# Exploring a minibinder's interface with a Flavobacterium lipocalin

The target is a lipocalin family protein from Flavobacterium sp., possibly a single domain of it. Its binding site combines a helix, hydrophobic strand residues and charged loops.

Target sequence: MKTIILVSLFFLQFQTSDLVGKWSFSKFEPSKNLDNESKAIASNAFSKFSFEFRNDATYDMNKSRKKESGTWKTEAGFIVTTNSDGFTDKIKFIQKHKDTLRLEIEAGDFIVFNRAQ

Starting minibinder, 68 residues: MSLTREEKIRIGKEAFEVVLKSNKFGFRPEDLEDELEEIVEEVSDDDDEDRELLREELRQLLEKFLKQ

Co-folded model of the target and the binder:
């Protein structure tokens, strides 16, 4: 009984600790070959994004000119946020390294964030 | 080298389509209007007619997106 509980806590800790922290925009990775100017303009829109995921399951996010907060969790490769107004978003993520977070806009298009400190 | 009217519209629409797809980060209609205006400002020079034409094109994209 104790062994099963310890394994479950270890598994949850491993996933939670990898996402907890502050994240700032690094780059936009389109799957299609966009005109360089179009890519730069879209990247500028994303460059204002930053967010923090906390151990207590709360988050803050800066989006262009607005701030948003609420709760977060993970579901099988997705980050699920519920903001203070009750809106829920489900965002697919890929994390190959603890300090880099890739969020999928649509199949093959990613916004990449680096851990800030 | 200045952009033609057609290039301004193409580039603005391509960039805005990416922004619309990223709405998963809680872009709401109010936020999308702000991003629309930023793209108009970034792409267009001081030509008021080109600005208005691009703005109209991007607004049509926004309306289509919101009806989905």

The binder meets this site with helix 1, helix 2 and the loop between them. All structures and outcomes here are computed predictions, not measurements. Each mutant is compared with the reference, the best design up to that point.

## D34→N

What does removing a charge from helix 2 do? It is predicted to be neutral, and the reference stays. Binder D34 has no steady partner, while asparagine rests against target R65 without evident benefit.

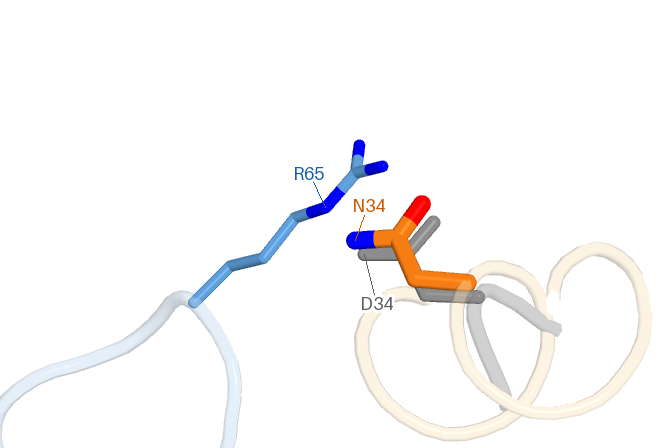
D34→N beside target R65, with the old side chain gray, the new one orange and the target blue. The close-ups each come from a single predicted structure, whose polar contacts are dashed; the text follows the consensus of the predictions, so the two can differ.

## K24→P and E38→D

What about a loop proline together with a shorter acid in helix 2? Predicted affinity is higher, and both replacements enter the reference.

Position 24 only grazes the target before and after. Binder D38 keeps the salt bridge to target K48 and adds one to R65. In the binder's loop, F25 gains target F113, and F27 gains target A45 and F46. Proline may steady the loop, but its contribution cannot be separated from the aspartate's.

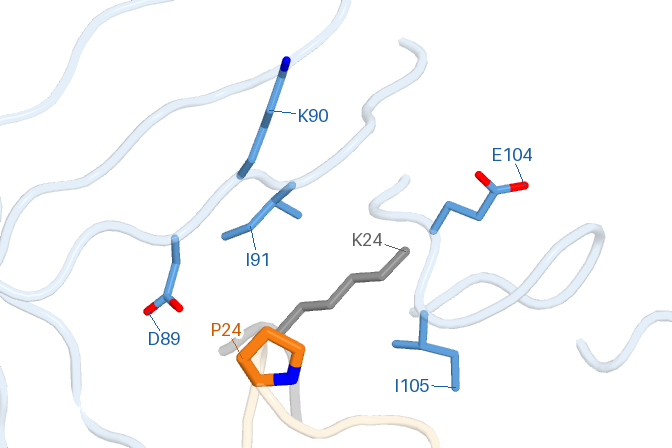
K24→P with target D89, K90, I91, E104 and I105.

## F25→M, D34→E and V43→H

How does a loop methionine fare alongside two changes in helix 2? The calculation disfavors this mutant.

Methionine keeps much of binder F25's hydrophobic packing but loses target I91 and I111. E34 still touches target R65, without the salt bridge D34 now makes, and H43 stays on target I41. Either loss could matter, despite some new contacts along helix 1.

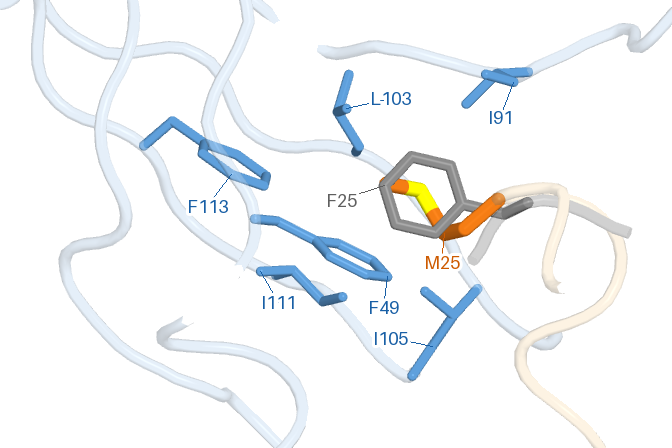
F25→M among target F49, I91, L103, I105, I111 and F113.

## D34→W

Does a bulky ring at this helix 2 position matter? Predicted affinity is about the same, so aspartate stays. Tryptophan gives up the salt bridge but still lies against target R65, suggesting that this charge pair is dispensable or that the ring's packing compensates.

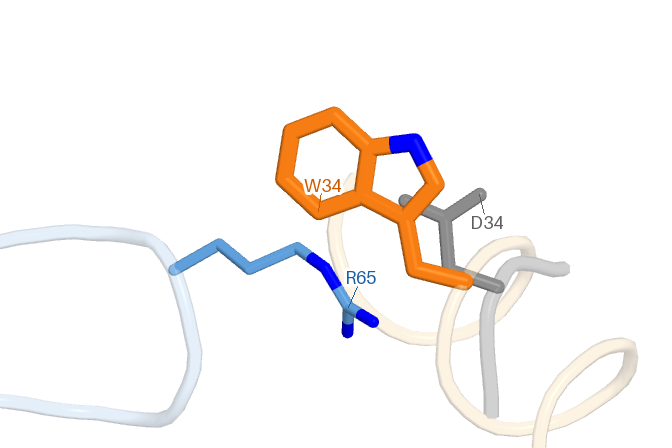
D34→W beside target R65.

## R10→I, V18→T and R28→L

What if two arginines become hydrophobic and a helix 1 valine becomes polar? By the model, this mutant is far less likely to bind.

Binder R10 loses its salt bridge to target D35, and loop residue R28 loses those to target E68 and D89; neither replacement finds a steady partner. T18 keeps valine's contacts with target F28, A42 and F46, but brings a hydroxyl into nonpolar surroundings. Any of these could contribute.

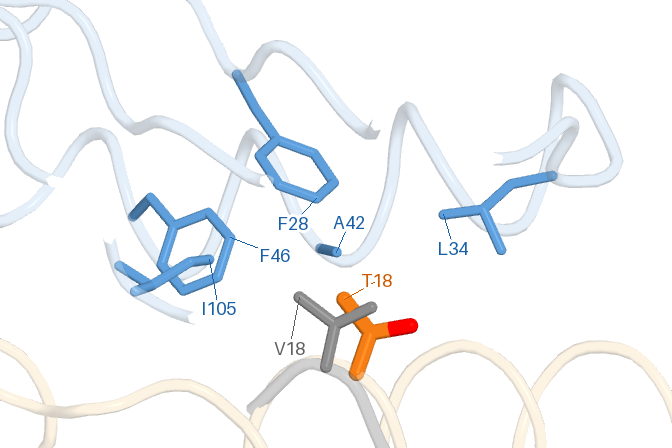
V18→T with target F28, L34, A42, F46 and I105.

## K21→L, E30→D and E35→K

What follows from removing a charge in helix 1 while shortening one acid and reversing another's charge in helix 2? Predicted affinity is much lower.

L21 loses lysine's packing against target E106, whereas D30 preserves the salt bridge to target K66. Binder E35 hydrogen-bonds to target S64 and pairs with R65; lysine exchanges both for a hydrogen bond to the backbone of target A45. A positive charge near this basic patch is a plausible cause, though it is not tested alone.

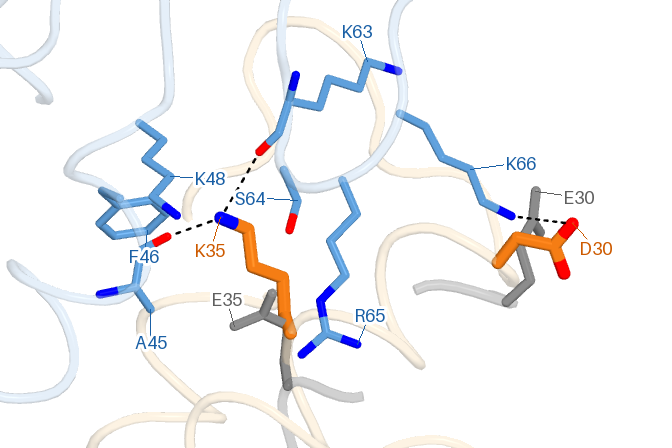
E35→K and E30→D with target A45, K48, S64, R65 and K66.

## E14→D, F25→I and R28→M

How do a shorter acid in helix 1 and two loop replacements perform? They are predicted to be deleterious together.

D14 loses glutamate's hydrogen bond to target S38. I25 keeps most of phenylalanine's partners but misses target F113, and M28 forfeits the salt bridges to target E68 and D89. With contacts lost at each position, no single cause stands out.

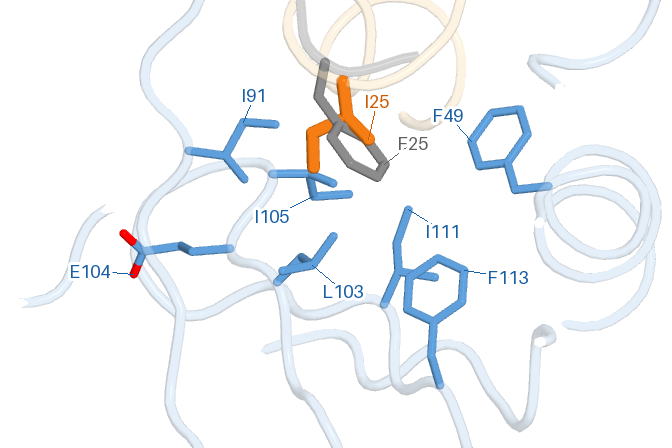
F25→I among target F49, I91, L103, I105, I111 and F113.

## F25→Y and R28→H

What happens with two polar rings in the loop? The calculation strongly disfavors the pair.

Tyrosine adds only a hydroxyl, yet Y25 loses target F49, L103, I111 and F113 and hydrogen-bonds to the backbone of I105. The hydroxyl may be poorly suited to that hydrophobic pocket. Binder H28 also loses arginine's salt bridges, so tyrosine need not be solely responsible.

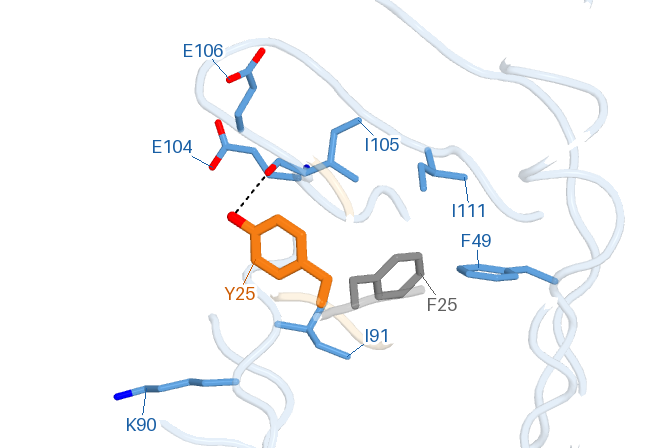
F25→Y with target F49, I91, E104, I105 and I111.

## E14→H

What does histidine do at this helix 1 position? Predicted affinity falls sharply. Glutamate packs against target S38 and hydrogen-bonds to it, whereas histidine only brushes target L34, D35 and S38. The position appears to need a side chain that can reach a firm polar partner.

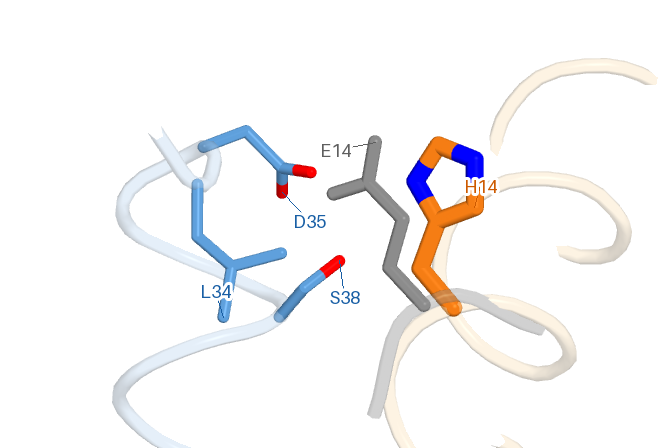
E14→H near target L34, D35 and S38.

## R28→Y

And if the loop arginine becomes tyrosine? The replacement is predicted to be beneficial and joins the reference.

Arginine pairs with target E68 and D89 but sits close to the like charge of K63. Tyrosine hydrogen-bonds to target E68 and packs against K66. It probably relieves repulsion while staying engaged, whereas the earlier leucine, methionine and histidine make little or no contact.

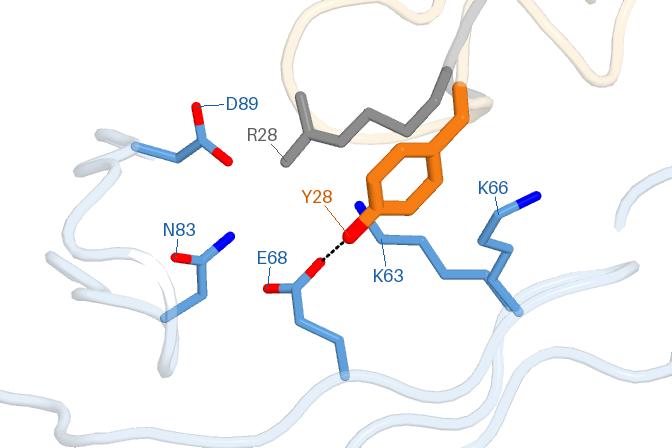
R28→Y with target K63, K66, E68, N83 and D89.

## A15→Q, V18→L and K21→H

How does helix 1 respond to three replacements along one face? The mutant is much less likely to bind, by the model.

In the reference, A15 touches target I41 and A42, V18 touches target F28, A42 and F46, and K21 touches target E106. The mutant cannot be placed reliably, so its contacts are unknown. Crowding at binder positions 15 and 18 is one possibility.

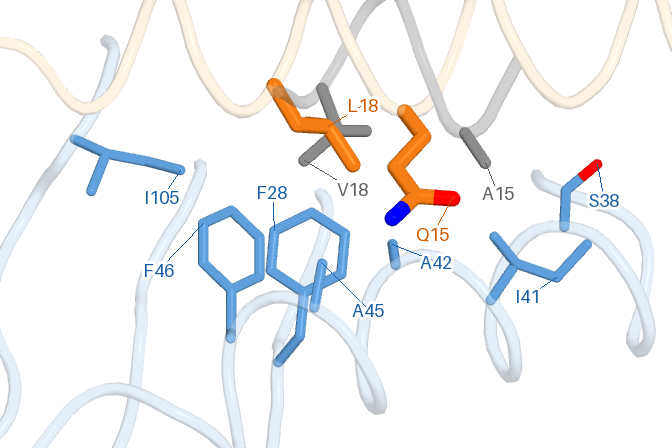
V18→L and A15→Q with target F28, I41, A42 and F46.

## I11→N and A15→Y

What about an amide and a large ring on successive turns of helix 1? The pair is predicted to be strongly deleterious.

Binder I11 lies against target E37 in the reference, and A15 against target I41 and A42. The mutant yields no trustworthy arrangement. Tyrosine may be too large for alanine's space, although asparagine could also contribute.

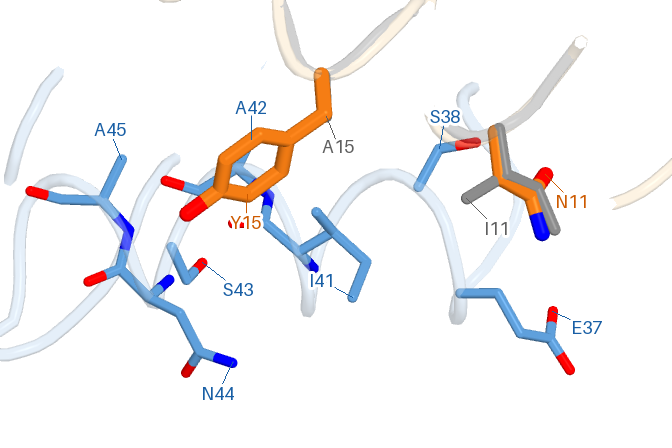
A15→Y and I11→N laid onto the reference's pose, with target E37, S38, I41 and A42.

## A15→F, G26→W and E42→Q

What comes of adding rings to helix 1 and the loop, with an amide in helix 2? Predicted affinity is far lower.

Each new side chain gains contacts: F15 adds target A45 and F46, Q42 touches target I41 and hydrogen-bonds to N44, and W26 enters the hydrophobic pocket. However, binder F25 loses target F49, V18 loses target A42, and S22 loses target F46. The rings seem to displace existing packing, so added contacts can mislead.

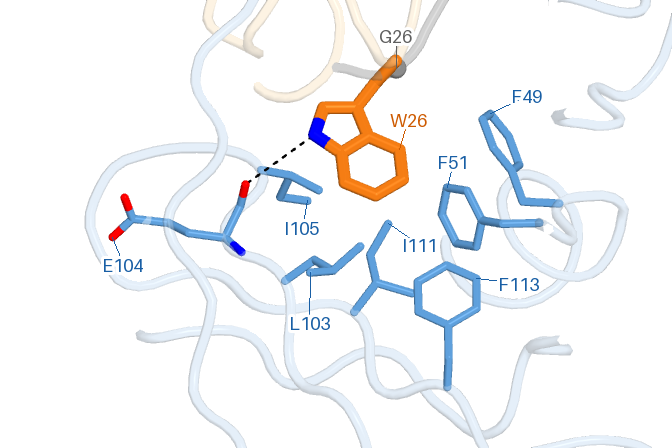
G26→W among target F49, F51, L103, I105, I111 and F113.

## V18→F

What does enlarging the helix 1 valine do on its own? The calculation disfavors it. Phenylalanine keeps target F28 and F46 but trades A42 for L34. Together with the threonine and leucine mutants, this suggests a space best suited to a compact, nonpolar side chain.

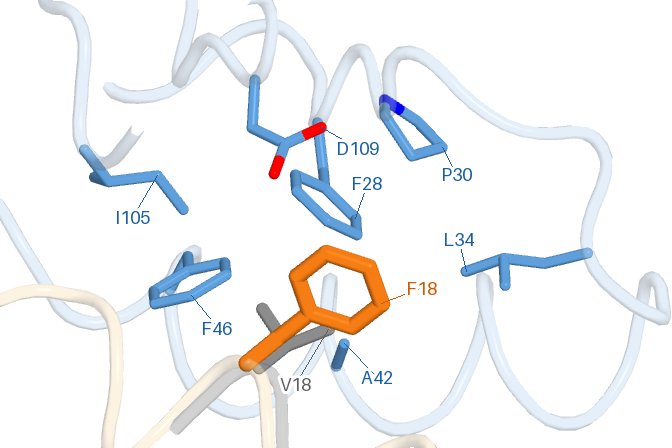
V18→F with target F28, L34, A42 and F46.

## E35→D

Does shortening this helix 2 acid by one carbon make a difference? The replacement is predicted to be strongly deleterious. Glutamate hydrogen-bonds to target S64 and forms a salt bridge with R65, while aspartate scarcely reaches S64. Since the charge is unchanged, reach is the likely explanation.

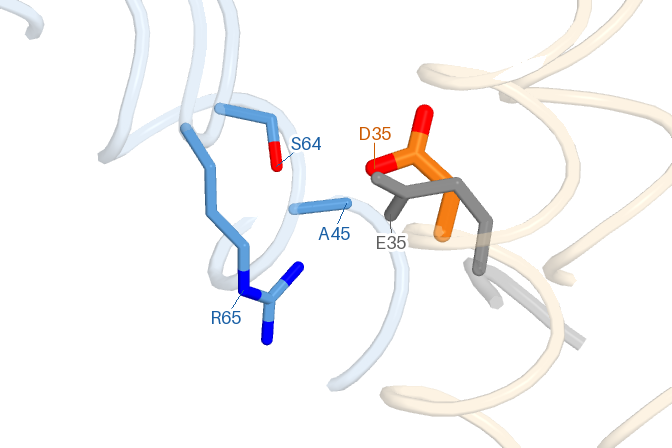
E35→D near target A45, S64 and R65.

## I11→V and E35→Q

What if position 35 keeps its length but loses its charge, while position 11 shrinks? Predicted affinity is lower.

V11 retains the contact with target E37. Q35 keeps the hydrogen bond to target S64 and adds packing against A45, but loses the salt bridge to R65. That fits a role for the charge, though the valine's effect is not separated.

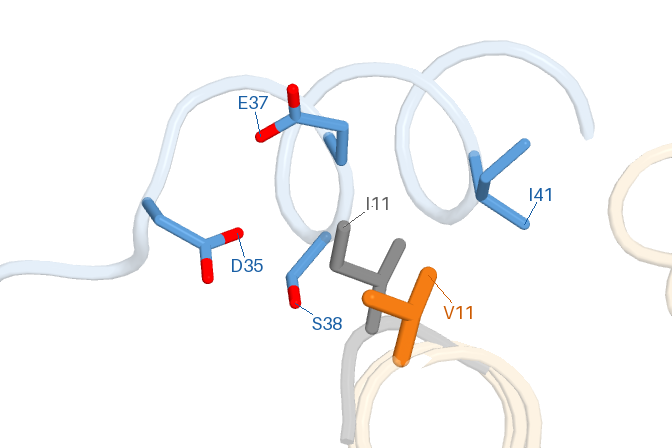
I11→V with target D35, E37, S38 and I41.

## I11→Y, E14→R and E42→Q

How do a ring and a charge reversal in helix 1 combine with an amide in helix 2? The calculation favors this mutant, which becomes the reference.

Y11 packs against target D35 as well as E37. Binder E14 bonds to target S38 but sits near the like charge of D35; arginine instead pairs with that aspartate and lies against target L34. Q42 keeps target N44, adding a hydrogen bond to it and contact with I41.

Meanwhile, binder R10 loses its salt bridge to target D35, and F25 gains target F51 but loses its backbone hydrogen bond to K63. Turning repulsion into attraction may explain the gain, but none of the three replacements is tested alone.

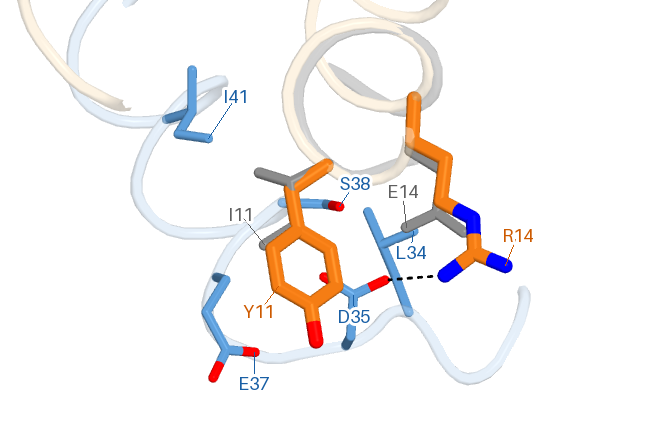
I11→Y and E14→R with target L34, D35, E37, S38 and I41.

## The resulting design

The best design carries I11→Y, E14→R, K24→P, R28→Y, E38→D and E42→Q, and its predicted affinity is far higher than the starting design's. Its interface is modelled with confidence.

Final sequence: MSLTREEKIRYGKRAFEVVLKSNPFGFYPEDLEDELEDIVEQVSDDDDEDRELLREELRQLLEKFLKQ

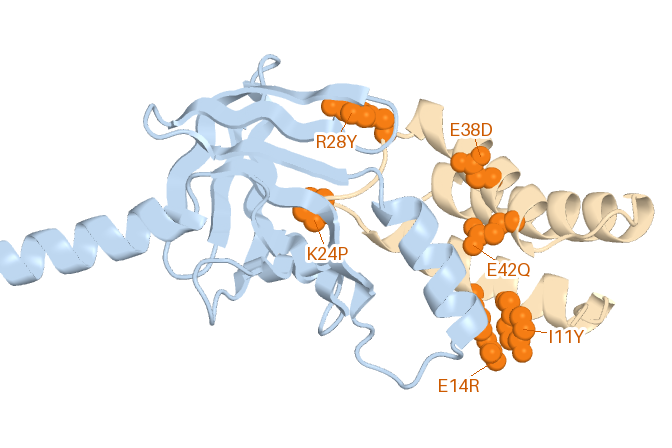
The final complex, with the target pale blue, the binder pale orange and side chains that differ from the start as orange spheres.

## What this target wants from a binder

On helix 1, the predictions favor small nonpolar residues, A15 and V18, against target F28, I41, A42 and F46. Binder position 14 appears to need a long polar side chain with a definite partner, and arginine facing target D35 is favored in combination with binder Y11 and Q42.

In the loop, they favor F25 in the pocket around target F49, L103, I105, I111 and F113, supported by binder F27. Neutral, hydrogen-bonding Y28 suits the mixed charges of target K63, K66 and E68.

On helix 2, they favor acids facing target K48, R65 and K66. Binder E35 seems to need both its length and its charge, D38 is favored together with P24, and position 34 tolerates quite different side chains.

The calculations argue against histidine at binder position 14, phenylalanine at 18 and aspartate at 35. With less certainty, because these replacements come in combinations, they also discourage adding bulk at 15 or 26 and replacing F25.